How does a binder grip a surface where oily side chains sit among acids, amides and hydroxyls? Burying the oily groups pays, but any polar group stripped of its water needs a new partner. That was the problem posed by the helices and loops of our target, a PqqD family protein from Bacillota.

Here is the target: MRLKDNLVLRKVAGQFVIVPVGKRVQEIPNTVYISSSAAFLWDYMKENEFTEEILTDKIMEHYTGVTRETVQEDIRQFLDVLRKNRILEKEPGESEPEGGTVRVVIRK

And here is the nanobody we started from: QVQLVESGGGLVRTGGSLRLSCAASGSDFGIYNAKWYRQAPGLQREWIATISFDGQADYASSVEGRFTGSRENEETVYLYLNNLEPEDTAVYYCEVRLFFRGKTYWGQGTQVTVSS

Here is the predicted structure of the unmutated complex.
């Protein structure tokens, strides 16, 4: 998996938000907020190809008091939010989520 | 080292409003889920709301439409109590699960008293 290009992470009012820029502005209609611990992974993800396992390993190496099972599940849910919001590059043969009539569906 | 503090309780008349807050400190991780519970004297602790990491909230039927949960930021969540009734009198507790941790944390509780 890879992040799409033209995405920046900004901290606004104590929250991290993924901000589309350039060509992504019209492609990504929703604002996506993430935690500071998810922001830690963003620094790796913006420069590297990754898997669920790689991101799980990054959390397990950096933090104590976590279990692999809990981390893996939280990573899976995090990646699902990113995929649903068109933040991830498509896998070969994969289509973008249907774009039909688009409404803002991401809560703050 | 993680500390969880509820605040915002107090005495209010029937029909009044309060804002409860739940703040986590001392962790490298933000709040993943926060759950609000309340316990009235002599009764079991009752789940009333869940606020998920994406900001979505779910409510018990007893409070739906009157109570609203929200996130302030990764460390703080709120519960807005509106149209309060004497039956809402209880100690309100916040249970927080942090991102990437399986352990949950509880605060000391905050007293809400609704007078007739």
């Amino acid at each position: 998996m890879r992040l799409k290009d033209n995405l920046v992470l900004r901290k606004v009012a104590g929250q991290f938000v993924i901000v589309p820029v350039g060509k992504r502005v019209q492609e990504i209609p929703n604002t996506v907020y993430i935690s500071s611990s998810a922001a830690f992974l963003w620094d790796y993800m913006k420069e590297n190809e990754f898997t669920e396992e790689i991101l799980t390993d990054k959390i397990m190496e950096h933090y104590t008091g976590v279990t692999r099972e809990t981390v893996q599940e939280d990573i899976r849910q995090f990646l699902d939010v990113l995929r649903k919001n068109r933040i991830l590059e498509k896998e070969p043969g994969e289509s973008e989520p249907e774009g039909g009539t688009v409404r803002v569906v991401i809560r703050k | 080292q993680v500390q969880l503090v509820e605040s915002g309780g107090g005495l209010v008349r029937t029909g009044g409003s309060l804002r409860l807050s739940c703040a986590a400190s001392g962790s490298d991780f933000g709040i993943y889920n926060a759950k609000w519970y309340r316990q009235a004297p002599g009764l079991q602790r009752e789940w009333i709301a869940t606020i998920s990491f994406d900001g979505q909230a779910d409510y018990a039927s007893s409070v739906e439409g009157r109570f609203t949960g929200s996130r302030e930021n990764e460390e703080t969540v709120y519960l807005y109590l509106n149209n309060l009734e004497p039956e809402d009198t209880a100690v309100y507790y916040c249970e927080v699960r942090l991102f990437f941790r399986g352990k949950t944390y509880w605060g000391q509780g905050t007293q809400v008293t609704v007078s007739s």

Residues are numbered sequentially along each chain, not by an antibody scheme. At each step, a script made one mutation in the running best nanobody. All structures and outcomes came from a prediction model, and real binding may differ.

## Step 1: Phe99Asn

Predicted affinity following Phe99Asn, in CDR3, turned out lower. An aromatic ring became a small amide, but neither version could be placed reliably on the target, so contacts could not tell us why.

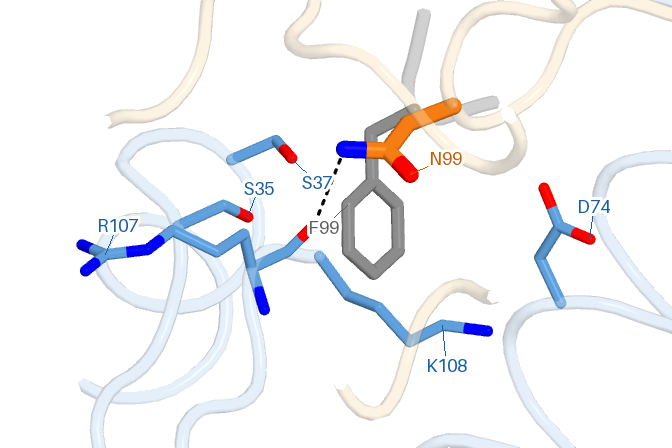
Phe99Asn, with the old side chain gray, the new one orange, and target residues, including Ser35, Ser37 and Asp74, blue. These views use one predicted model apiece and draw its polar contacts as dashes; a bond that most other predictions lack is treated as absent in the text.

## Step 2: Arg97Asn

What Arg97Asn, also in CDR3, did to modelled binding was weaken it. A positive charge was removed, but again there was no trustworthy pose to interpret. We kept the starting sequence.

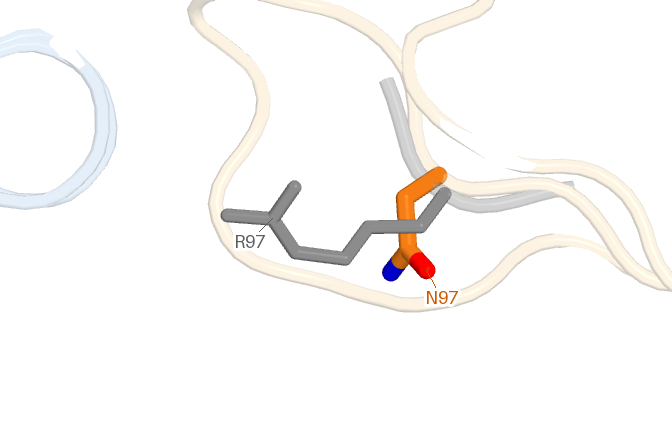
Arg97Asn, with the old binder laid onto the new pose and no target residue near enough to draw.

## Step 3: Tyr32Leu

The Tyr32Leu variant, altered in CDR1, was predicted to bind more strongly. A credible pose now emerged, with the leucine resting against Gln77 on a target helix. Perhaps an aliphatic side chain fitted there more easily than a bulky phenol. This became the running best.

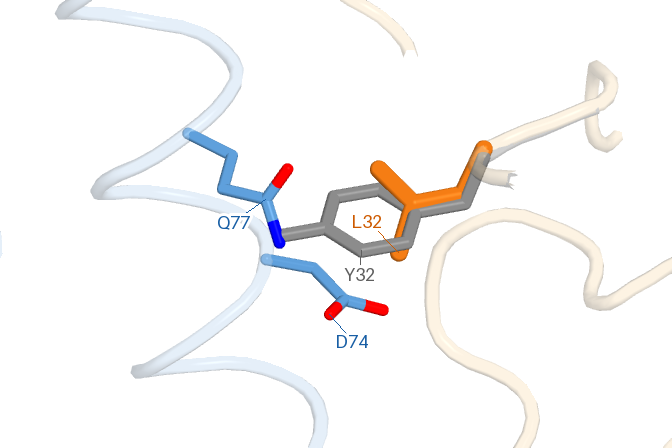
Tyr32Leu beside target Asp74 and Gln77, with the old binder laid onto the new pose.

## Step 4: Phe100Tyr

Computed binding after Phe100Tyr, in CDR3, was far worse than that of the running best. The phenylalanine had nestled among target Ser37, Ile59, Val71, Asp74 and Ile75, its backbone hydrogen-bonded to Asp74. With tyrosine, the pose became uncertain. The added hydroxyl may have found no partner in this largely hydrophobic pocket.

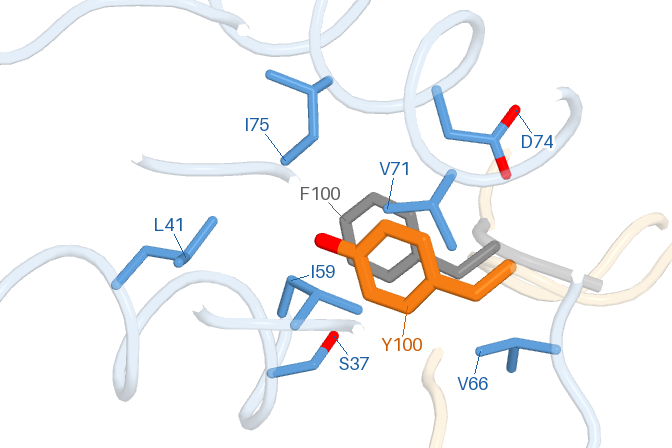
Phe100Tyr among target Ser37, Ile59, Val71, Asp74 and Ile75.

## Step 5: Phe100Trp

The predicted affinity conferred by Phe100Trp far exceeded that of the running best. Tryptophan kept the backbone bond and the same pocket, reached target Ala38 and Tyr63, and hydrogen-bonded to target Ser37. An indole offers a broader surface plus an NH donor, which plausibly suited an oily pocket bordered by a serine.

The pose also shifted, so the gain may not all have been local. Binder Leu32 met target Asp74, and binder Asp54 and Arg71 hydrogen-bonded to target Asn85 and Gln15 respectively, while binder Asn73 left that glutamine. We carried Trp100 forward with Leu32.

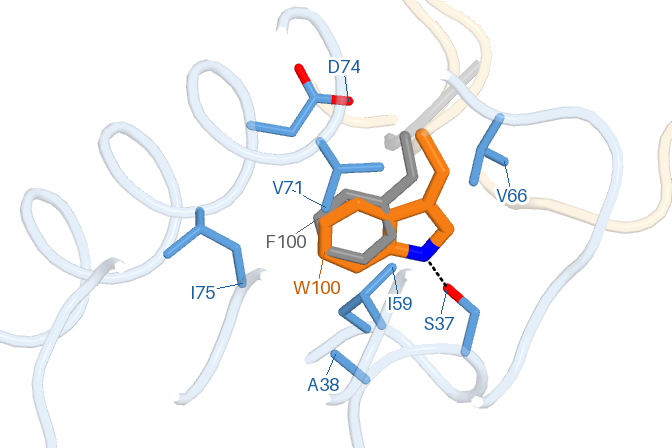
Phe100Trp among target Ser37, Ala38, Ile59, Val71, Asp74 and Ile75.

## Step 6: Asp54Ala

Following Asp54Ala, in CDR2, computed affinity came out higher. Alanine preserved a backbone-to-backbone hydrogen bond with target Tyr33, but gave up the aspartate's contact with target Val81 and its bond to Asn85. Elsewhere, binder Asn33 gained a hydrogen bond to target Gln77, and binder Arg97 lost its salt bridge to target Glu73. Holding a charge against a valine may have cost more than the hydrogen bond repaid. Ala54 joined the running best.

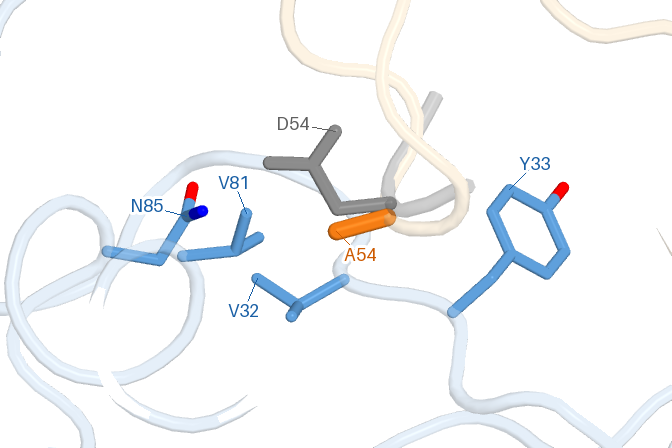
Asp54Ala near target Val32, Tyr33, Val81 and Asn85.

## Step 7: Arg101Gln

Arg101Gln, in CDR3, left predicted binding about as it was. Arginine had hydrogen-bonded to the backbone of target Thr64 and Gly65, whereas glutamine only grazed target Thr70 and Asp74. The pose shifted, and binder Gly30, Phe99 and Trp100 made new contacts with target Ser37, although Trp100 lost its earlier bond there and its contact with target Ala38. Gains may have offset losses. We kept Arg101.

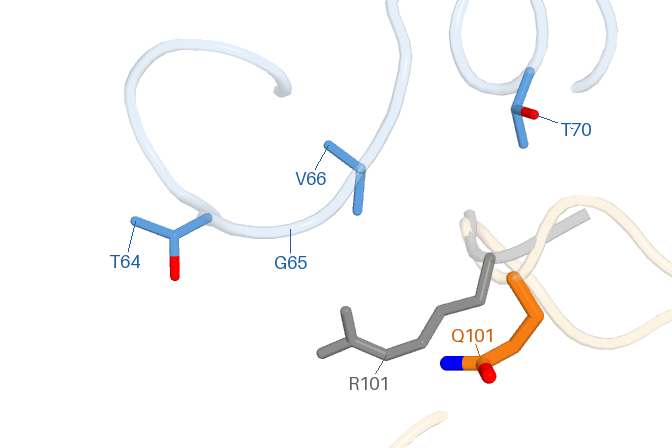
Arg101Gln beside target Thr64, Gly65, Val66 and Thr70.

## Step 8: Phe99Tyr

The Phe99Tyr variant was expected to bind much less strongly. Phenylalanine had lain against target Ser35 and Phe78, and tyrosine kept only the serine. As the pose moved, binder Ala54 lost its bond to target Tyr33, and binder Glu74 loosened its hold on target Ser35 and Ser36. There was probably little room for a hydroxyl, and the mutation was dropped.

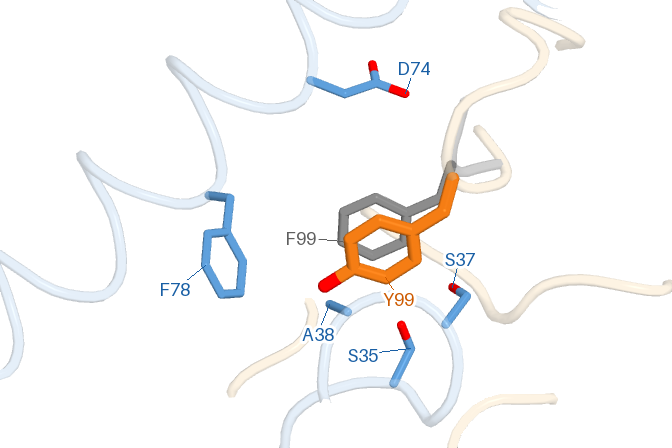
Phe99Tyr near target Ser35, Ser37, Ala38, Asp74 and Phe78.

## Step 9: Arg101Asn

After Arg101Asn, modelled binding was much worse than that of the running best. The bonds to the target's loop backbone vanished, and asparagine merely brushed target Gly65, Val66 and Thr70. In the shifted pose, binder Phe29, Leu32 and Asn33 each lost a contact. Remember that glutamine gave up the same loop bonds without penalty, so the trouble may have been the shorter side chain and the disturbance to CDR1.

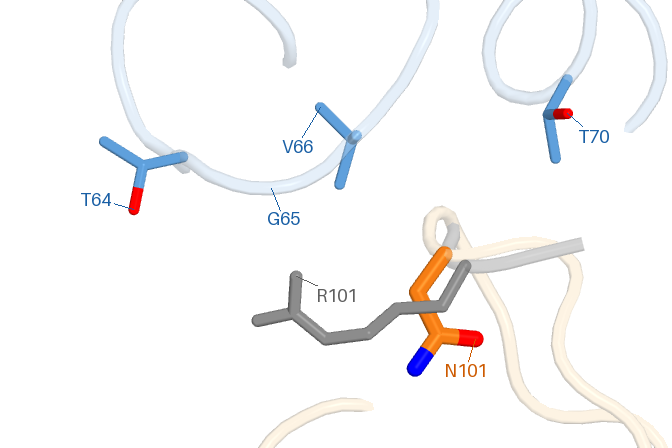
Arg101Asn beside target Thr64, Gly65, Val66 and Thr70.

## Step 10: Leu32Val

The affinity computed for Leu32Val trailed far behind that of the running best. Leucine had leaned on target Asp74 and Gln77; with valine, no dependable pose remained. Valine is also hydrophobic, but it is shorter and branches nearer the backbone, so it may not have reached the helix.

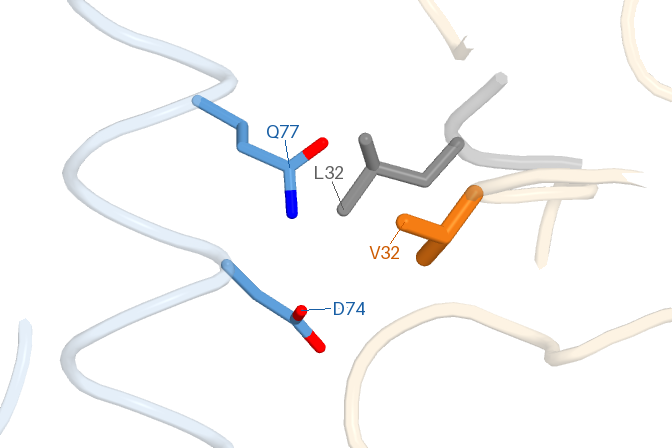
Leu32Val beside target Asp74 and Gln77.

## Step 11: Leu32Tyr

Predicted affinity following Leu32Tyr, a return to the starting residue, turned out far lower. Unlike leucine, tyrosine made no consistent contact with the target. The binder shifted: its Phe99 gained target Asp74 and Gln77, but its Phe29 left target Ser37 and Tyr63, and its Phe53 left target Ile34. Taken with valine, this suggested that leucine's size and shape mattered, and Leu32 stayed.

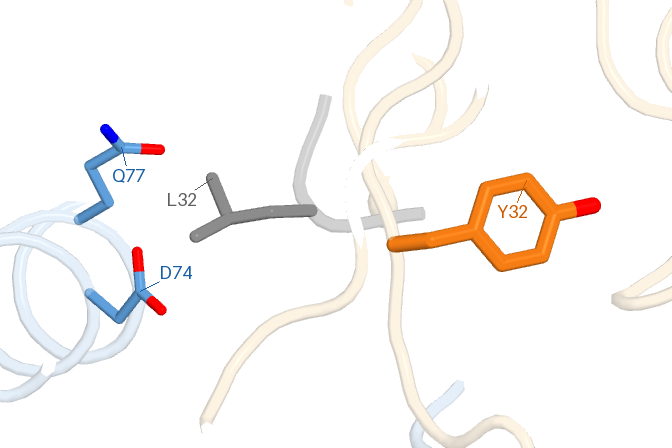
Leu32Tyr beside target Asp74 and Gln77.

## Step 12: Phe99Gly

What Phe99Gly did to predicted binding was weaken it sharply. The ring that had touched target Ser35 and Phe78 was gone, and the binder could no longer be placed with confidence. Glycine may also have loosened the loop. Phenylalanine stayed, having outperformed asparagine, tyrosine and glycine, which pointed to a preference for a nonpolar ring.

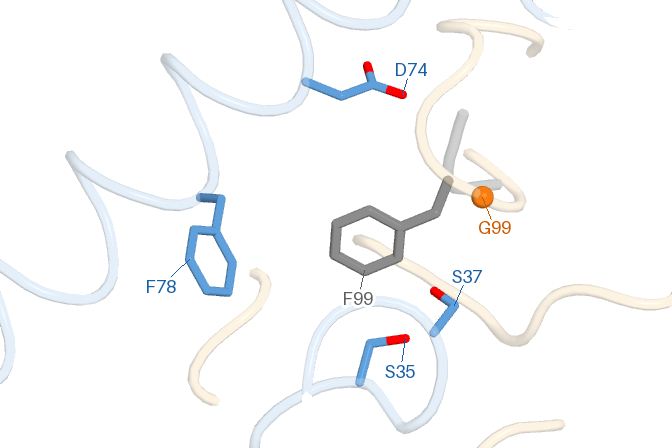
Phe99Gly laid onto the earlier pose, with target Ser35, Ser37, Asp74 and Phe78.

## Step 13: Phe53Ile

The Phe53Ile variant, altered in CDR2, was predicted to bind far less strongly. Isoleucine retained the ring's contacts with target Phe78 and Val81 but missed Ile34. Despite some gains elsewhere, binder Ala54 and Arg71 lost their hydrogen bonds to target Tyr33 and Gln15. The longer, flat ring may have helped seat the neighbouring backbone. We kept Phe53.

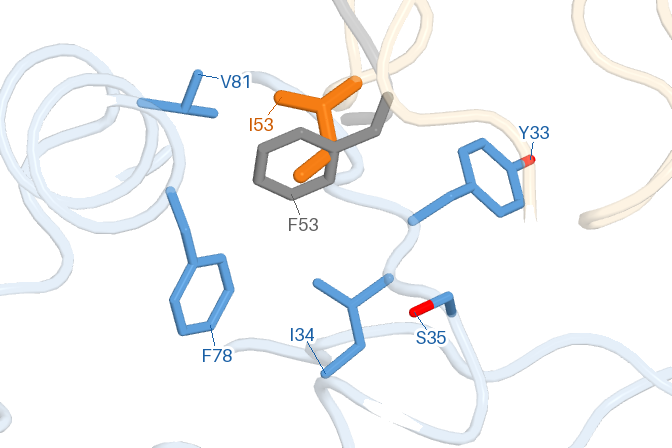
Phe53Ile among target Tyr33, Ile34, Ser35, Phe78 and Val81.

## Step 14: Trp100Asp

Modelled binding after Trp100Asp was far worse than that of the running best. The indole had occupied the pocket around target Ile59, Val71 and Ile75, and without it the pose was unreliable. A small carboxylate would probably fill that space poorly and be costly to bury near target Asp74.

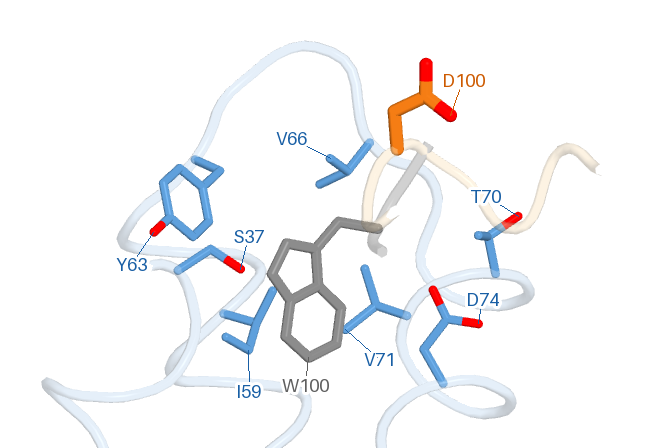
Trp100Asp laid onto the earlier pose, with target Ser37, Ile59, Tyr63, Val71 and Asp74.

## Step 15: Gln56Asn

The predicted affinity conferred by Gln56Asn, in CDR2, roughly equalled that of the running best. Glutamine had only skimmed target Val81, Lys84 and Asn85. Asparagine hydrogen-bonded to the last of these, and binder Arg97 regained its salt bridge to target Glu73. Such polar contacts may earn little where water competes for them. Gln56 remained.

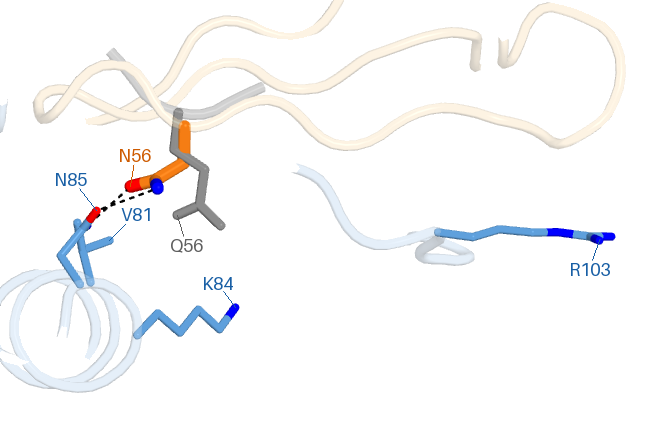
Gln56Asn near target Val81, Lys84 and Asn85.

## Step 16: Ala54Lys

Computed affinity following Ala54Lys proved much lower. Alanine's backbone had paired with that of target Tyr33, but the lysine variant had no convincing pose. Since alanine also beat aspartate, this spot seemed to disfavor extra bulk, charge of either sign, or both. We kept Ala54.

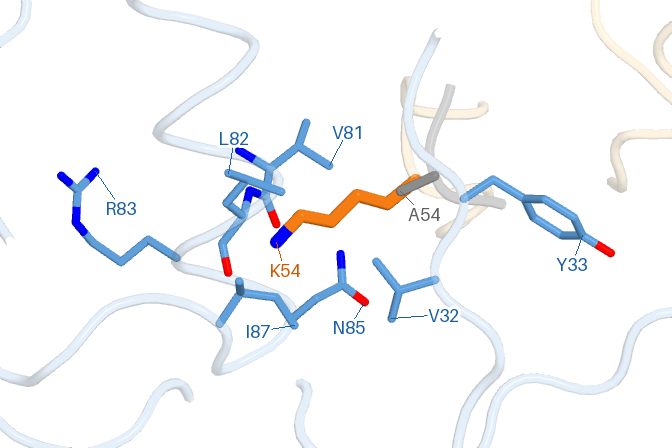
Ala54Lys laid onto the earlier pose, with target Val32, Tyr33, Val81 and Asn85.

## Step 17: Trp100Asn

The effect of Trp100Asn on predicted binding was to weaken it greatly, and it was not kept. Without the indole's pocket contacts and its bond to target Ser37, the placement again became doubtful. Asparagine is neutral, so lost hydrophobic bulk was the likely problem it shared with aspartate.

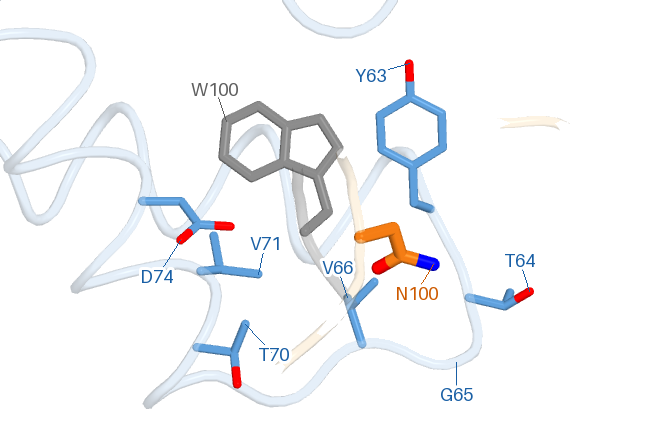
Trp100Asn laid onto the earlier pose, with target Tyr63, Val66, Val71 and Asp74.

## What this target asked for

The best design carried Tyr32Leu, Asp54Ala and Phe100Trp. It had a confidently modelled interface and was predicted to bind far better than the start.

Here is its sequence: QVQLVESGGGLVRTGGSLRLSCAASGSDFGILNAKWYRQAPGLQREWIATISFAGQADYASSVEGRFTGSRENEETVYLYLNNLEPEDTAVYYCEVRLFWRGKTYWGQGTQVTVSS

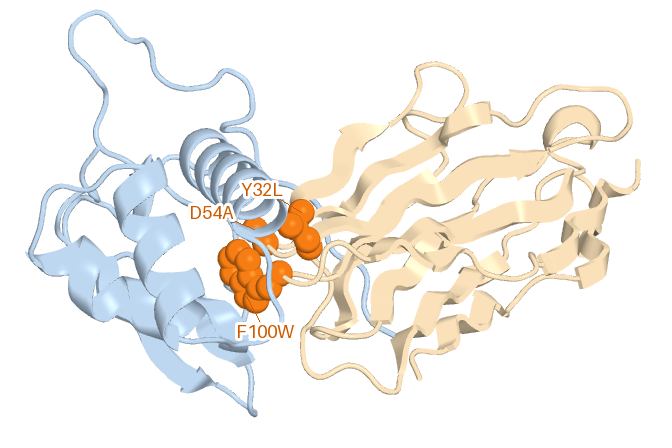
The whole complex, with the target pale blue, the binder pale orange, and side chains that differ from the start as orange spheres.

The predictions favored an aromatic core on the binder: Trp100 in the hydrophobic pocket, hydrogen-bonded to target Ser37, with Phe53 and Phe99 against target Phe78. They also favored a medium-sized leucine at binder position 32, against the target helix, and a small, neutral alanine at 54, where the backbones paired.

Around that core, the binder's framework residues Arg71 and Glu74 hydrogen-bonded to the target, and its Arg97 formed a salt bridge with target Asp74, though no step isolated those contacts. Binder position 56 tolerated asparagine, and 101 tolerated glutamine but not asparagine.

The predictions argued against adding a ring hydroxyl at binder positions 99 or 100, shrinking any of the core aromatics, putting valine or tyrosine at 32, or placing a charged side chain at 54. On this surface, they rewarded well-fitted nonpolar side chains more reliably than an extra hydrogen bond.